# Designing a minibinder against a ribonuclease P protein

This site posed a problem of mixed chemistry: a small helical binder had to cover hydrophobic side chains interspersed with lysines, an arginine and a glutamate, spread over helices, strands and loops. The target was the ribonuclease P protein component from Hahellaceae. All structures and binding effects described here were computed, and none was measured.

Target sequence: MGMNESFPRVARLLAKRDFSTVFEDNHFKRNAPQVLMLCHRPADPDQASGSRLGVIVAKKQVKRAHERNRLKRLAREQFRVLRSELPTADIVMLFRHPAQFCSNAELSEILRKHLLGLQRKYQDVQASLESQ

Starting sequence of the 92-residue binder: EKMSLASLLRRLIRALENGDPEELVKIAEKERKNMSDAQRELVEIIIKMLENGFSIEFIIHFLKAAEKYIDDLTAEEMVAILEFAIEQNEEE

In silico complex, binder last:
Amino acid sequence: MGMNESFPRVARLLAKRDFSTVFEDNHFKRNAPQVLMLCHRPADPDQASGSRLGVIVAKKQVKRAHERNRLKRLAREQFRVLRSELPTADIVMLFRHPAQFCSNAELSEILRKHLLGLQRKYQDVQASLESQ
Amino acid sequence: EKMSLASLLRRLIRALENGDPEELVKIAEKERKNMSDAQRELVEIIIKMLENGFSIEFIIHFLKAAEKYIDDLTAEEMVAILEFAIEQNEEE
């Protein structure tokens, strides 16, 4: 079965309809030298089809196509591995110039930390809502 | 770098809200020397998006979001985001 079909559709949907929503109304932001992550949680997460990911690599900051493809691949792999543990959210990752100098292992760990930060933030918000 | 990114964003938003996308072409021509390369690219990519059938509403929403997060995004990053949007739309 083709694993790529699941992720390309998620990326396309973010670009067409929900893309601007993540930038207009993000609920969690993690800004680091290597990558900016923005997250938007849908109003009814139980009715959403799960987490979605858009990956953006600035061509002027990462000039070689092989490096841009490497960054996109690493982001999609970390998202795929963690997707079942993530809260339902639309996620945009914007990679910056310093990301290309990270090894695969270093970058994968940075991405993992960003995604787990989202998980912890969602748990804190949910606990707060339940105590209200 | 003579025109601030915030000022450019406000002018672009105003032009689009007034239903005057040709004002974008005038900004690109008349303010060329007062814009950075990235700012010029931003105006040009918006013009390209209108030519490729993106709604004016989509572009306005993006620009307002970019203005809201101006401390988090550079003009080059705004261009990269819009290039991504174009690439997704061209996937036919």

The starting design faced the target mainly with helices 4 and 5 and the loop between them. Each candidate was built on, and compared with, the best design so far, called the reference. Substitutions always refer to the binder.

## 1. I81Y + F84H

In the I81Y + F84H candidate, predicted recognition of the target was poorer than in the reference. On helix 5, I81 had lain against target F19, F23 and I56, and F84 against target F19 and I56. The candidate could not be placed reliably, so its contacts offered no explanation, and neither substitution could be singled out.

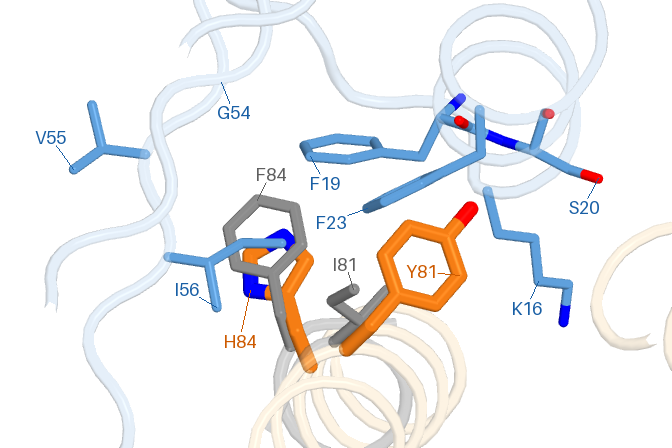
I81Y + F84H near target F19, F23 and I56, with old side chains in gray, new ones in orange and target residues in blue. Each close-up shows one of several predicted models, with close polar atoms joined by dashes; some don't hold up in repeat predictions, and the text doesn't count them.

## 2. K68L + Q88Y

Predicted binding was impaired in K68L + Q88Y. K68, on helix 4, had hydrogen-bonded to the backbone of target E24, whereas leucine, whose side chain cannot donate such a bond, found no lasting partner. On helix 5, Y88 touched target A11 where glutamine had touched A15. The lost bond was a plausible cost, though it was not tested separately.

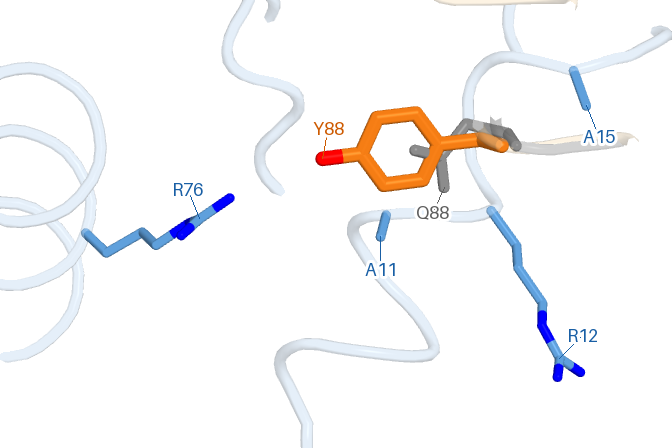
Q88Y with target A11, R12 and A15.

## 3. H61R + E77D

H61R + E77D was predicted to be a better binder than the reference. On helix 4, arginine kept histidine's contact with target E24 and added a salt bridge. On helix 5, the shorter D77 preserved both the contact with target L94 and the salt bridge to target R96.

Binder E83 also paired with target K60 and binder I81 reached target L94, while hydrogen bonds to target N26 and N31 and a contact with target A58 were lost. Better charge pairing may have explained the gain. Both substitutions were carried forward.

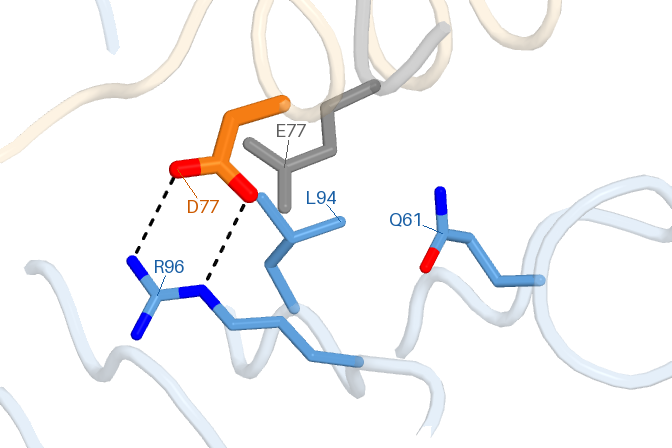
E77D with target Q61, L94 and R96.

## 4. A65R + F84E

With A65R + F84E in place, modelled binding was weaker than for the reference. R65, on helix 4, added contact with target F23 and a hydrogen bond to the backbone of target E24. E84 still lay against target F19 and I56, but now as a carboxylate in place of an aromatic ring. The cost of shielding that charge from water may have outweighed the new bond.

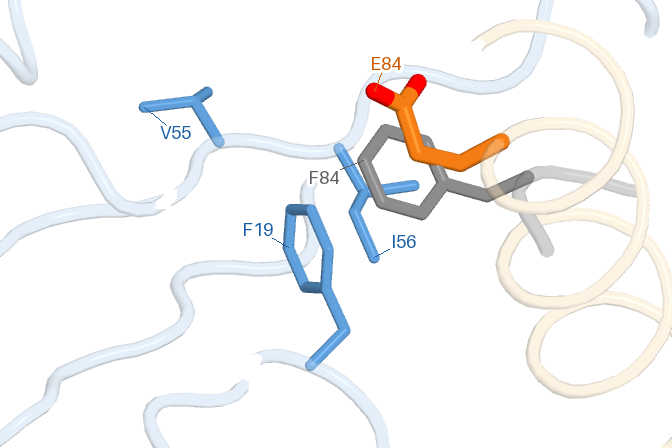
F84E with target F19, V55 and I56.

## 5. D77Y

In the D77Y candidate, computed recognition of the target was far poorer than in the reference. Aspartate had rested against target L94 and formed a salt bridge with target R96; with tyrosine, no dependable binding arrangement emerged. This lone substitution showed that the position mattered, presumably through its charge, its compact size or both.

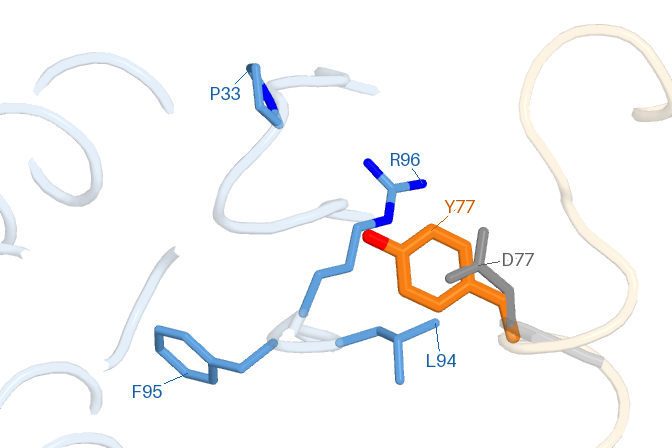
D77Y, overlaid on the reference pose, with target L94, F95 and R96.

## 6. E41K

Binding-wise, E41K was predicted to be impaired. E41, on helix 3, had lain against target K60 and formed a salt bridge with it, while lysine made no persistent target contact. The likely reason was that an attraction between opposite charges had become a repulsion.

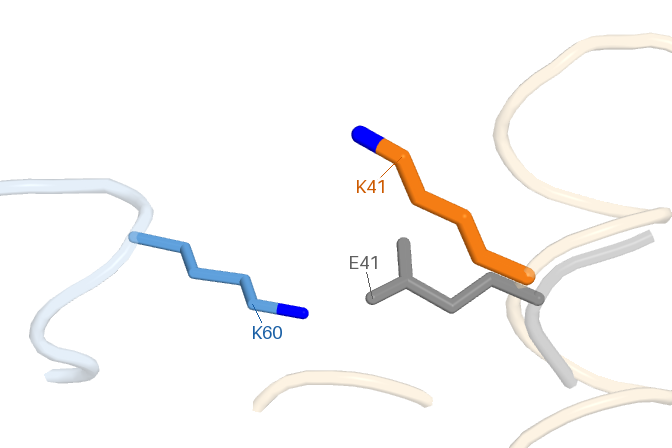
E41K with target K60.

## 7. D77N + A80G + E83A

D77N + A80G + E83A was modelled as a far worse binder than the reference, and its position on the target was uncertain. The substitutions, all on helix 5, removed the charges that had paired D77 with target R96 and E83 with target K60. Glycine, which tends to destabilize helices, replaced an alanine that had only grazed target I56, A58 and L94. Since asparagine is about the size of aspartate, the result fitted a need for charge at 77 without isolating it.

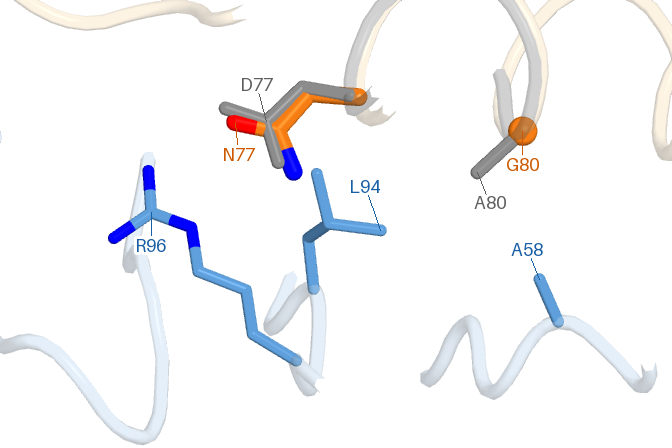
D77N and A80G, overlaid on the reference pose, with target A58, L94 and R96.

## 8. E83D

With E83D in place, predicted binding was about the same as for the reference, which was kept. The shorter acid gave up the salt bridge to target K60 and only brushed that lysine. This bridge therefore seemed dispensable, perhaps because binder E41 offered K60 another partner.

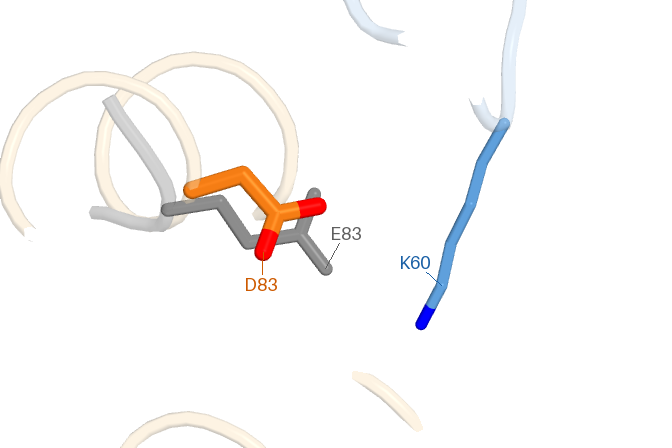
E83D with target K60.

## 9. Y69K + D72L + D77F

In Y69K + D72L + D77F, predicted recognition was far poorer than in the reference. K69, on helix 4, traded tyrosine's contacts with target N26 and K29 for contact with target F23 and a hydrogen bond to its backbone. In the loop, L72 moved from target K29 to N31 and L36, keeping its backbone hydrogen bond to target R96.

F77 lay against target F95 and R96 but could form no salt bridge, and binder E83 lost its bridge to target K60. New hydrophobic contacts elsewhere did not compensate. Given candidate 5, losing D77 was the leading suspect.

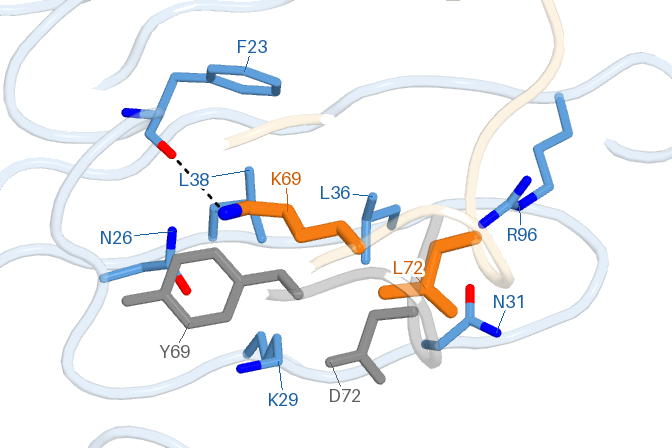
Y69K and D72L with target F23, N26, K29, N31 and L36.

## 10. Y69M

Predicted binding was improved in Y69M. Tyrosine had touched target N26 and K29 and hydrogen-bonded to the N26 backbone; methionine instead settled against target F23 and L38. Binder F62 and A66 also gained contact with F23, and binder D72 hydrogen-bonded to target N31. A flexible, nonpolar side chain apparently suited this hydrophobic surface well enough to repay the lost bond. Y69M joined the reference.

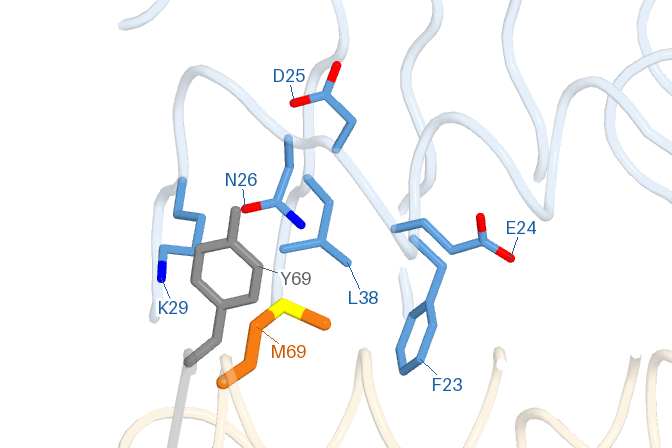
Y69M with target F23, N26, K29 and L38.

## 11. F58Q + I81E

F58Q + I81E was computed to be a worse binder than the reference. Position 58, on helix 4, stayed marginal, skimming target E24 instead of S20. E81 retained only target F23 from isoleucine's contacts with F19, F23 and L94, and binder R61 no longer lay against target E24. Placing a charge on the hydrophobic patch was the more likely cause.

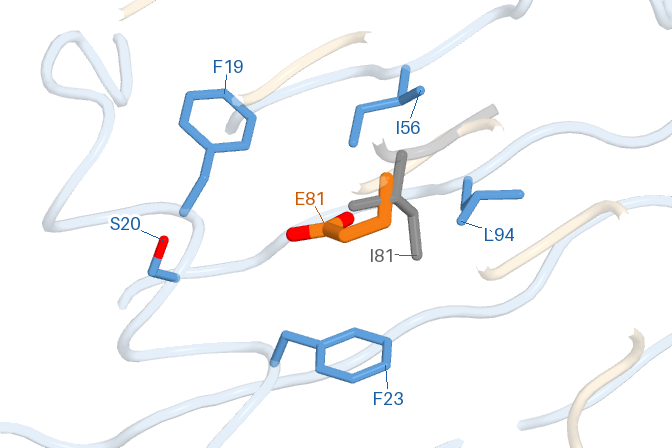
I81E with target F19, F23 and L94.

## 12. D77L + I81V

With D77L + I81V in place, predicted binding was far weaker than for the reference. L77 lost the salt bridge to target R96 and only loosely approached L94, F95 and R96. The smaller V81 kept target F23 but no longer reached F19 or L94, and binder L73 lost contact with F23. Both the missing charge and the thinner hydrophobic cover could have contributed.

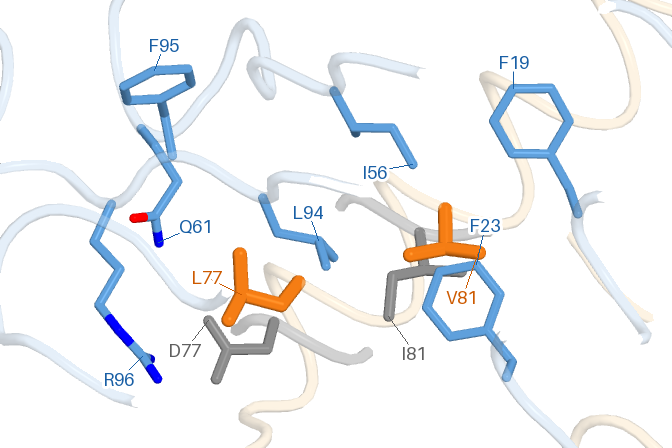
I81V and D77L with target F19, F23, L94 and R96.

## 13. P21K + I81Y

In P21K + I81Y, modelled recognition was improved over the reference. Position 21, on helix 2, had no regular target contact before or after. Y81 lay against target F23 and I56, giving up F19 and L94, while binder M69 gained target K29 and binder Q88 gained target K16.

The aromatic ring may have suited the patch, but an indirect effect of P21K could not be excluded. I81Y had also been part of candidate 1, so its value appeared to depend on the surrounding sequence. Both substitutions were retained.

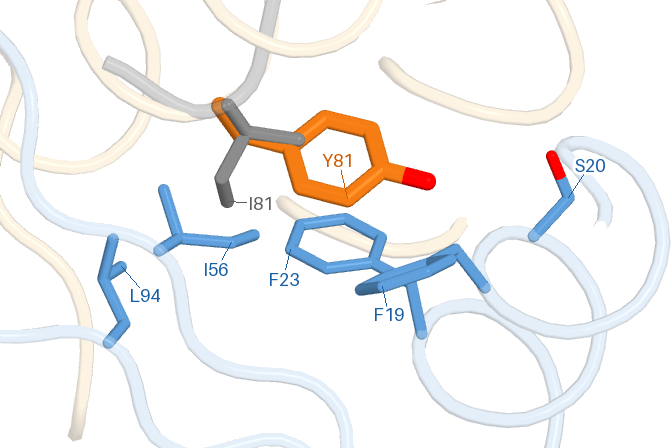
I81Y with target F19, F23, I56 and L94.

## 14. D72Y + F84H + A85L

Predicted binding was essentially unchanged in D72Y + F84H + A85L. Y72 spread across target K29, N31 and L36, keeping the backbone hydrogen bond to target R96 but losing the one to N31 and the K29 salt bridge. H84 preserved contact with target F19 and I56. On helix 5, L85 reached target K16 and F19, where alanine had made no stable contact.

Binder Y81 also gained target F19 and V92, including a hydrogen bond to the F19 backbone. Gains and losses may have cancelled, and the reference stood.

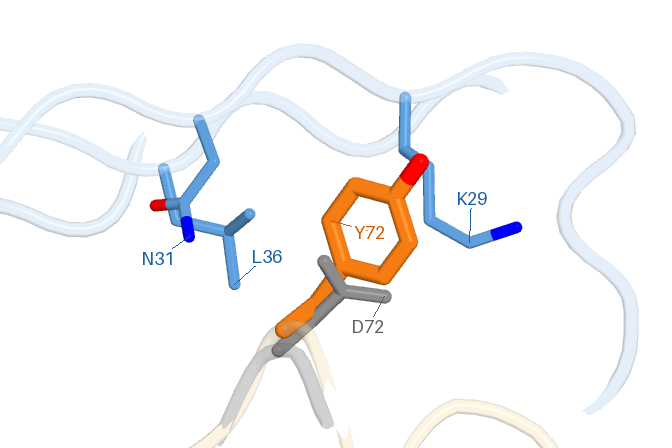
D72Y with target K29, N31 and L36.

## 15. E41D

E41D was predicted to be about as good a binder as the reference and was not adopted here. Aspartate lost glutamate's close packing against target K60 but kept the salt bridge. Together with E41K, this suggested that charge mattered more than length at 41.

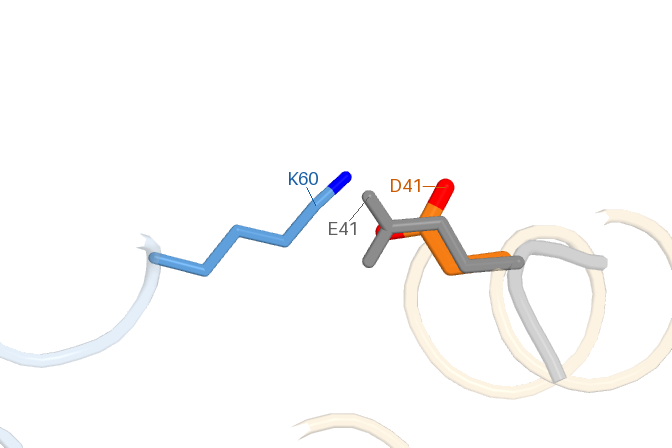
E41D with target K60.

## 16. E41D + F62Q + A85L

With E41D + F62Q + A85L in place, predicted binding was stronger than for the reference. D41 again paired with target K60, and L85 made only glancing contact with target K16 and F19. On helix 4, Q62 exchanged phenylalanine's contact with target F23 for packing and a hydrogen bond with target E24.

Binder F54, F58 and M78 gained target K16, S20 and F23, respectively, while binder Y81 lost target I56. E41D alone had been neutral, so the amide's bond to E24 was a plausible contributor, though F62Q was never isolated. All three substitutions were kept.

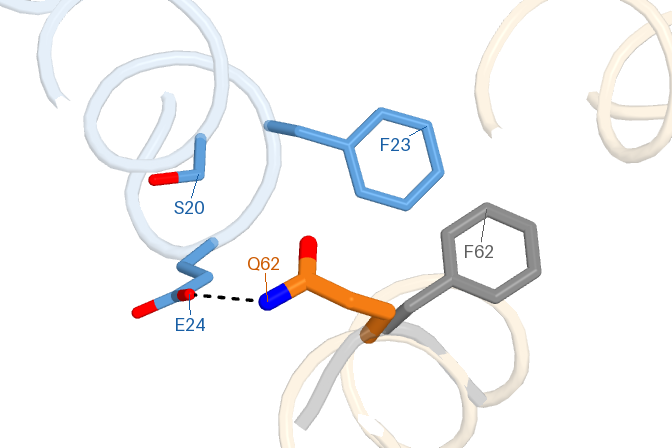
F62Q with target S20, F23 and E24.

## The resulting design

Candidate 16 was the best overall, with a confidently modelled interface and predicted binding far better than that of the starting design. It carried P21K + E41D + H61R + F62Q + Y69M + E77D + I81Y + A85L.

Final sequence: EKMSLASLLRRLIRALENGDKEELVKIAEKERKNMSDAQRDLVEIIIKMLENGFSIEFIIRQLKAAEKMIDDLTAEDMVAYLEFLIEQNEEE

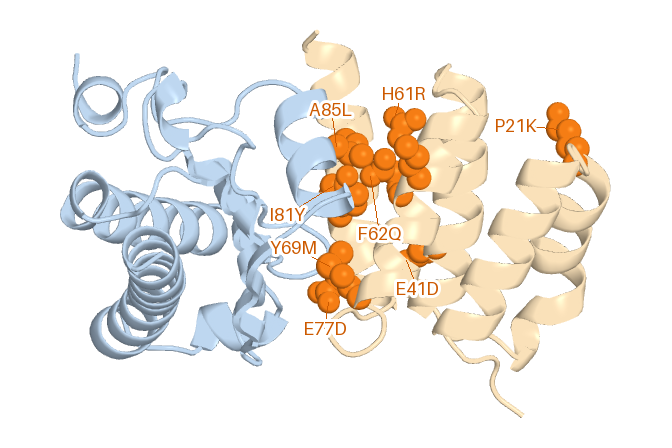
The final complex, with the target in pale blue, the binder in pale orange and side chains that differ from the start as orange spheres.

## What the predictions favored

The predictions favored a hydrophobic centre ringed by complementary polar groups. Target F23 was covered by binder A65, A66, M69, L73, M78 and Y81, and target F19 and I56 by binder F84. Methionine at 69 was the one gain traceable to a single substitution. Position 81 accepted isoleucine or, in a suitable background, tyrosine.

Around that centre, the predictions favored an acid at binder 77 facing target R96, an acid of either length at 41 facing target K60, and arginine at 61 and glutamine at 62 facing target E24, although these last two were only tested in combinations. Binder 72 and 83 appeared more tolerant.

The clearest thing to avoid was losing the acid at 77, since every such candidate was predicted to bind far worse. Lysine at 41 was also disfavored, as were combinations that put glutamate at 81 or 84, on the target's hydrophobic patch.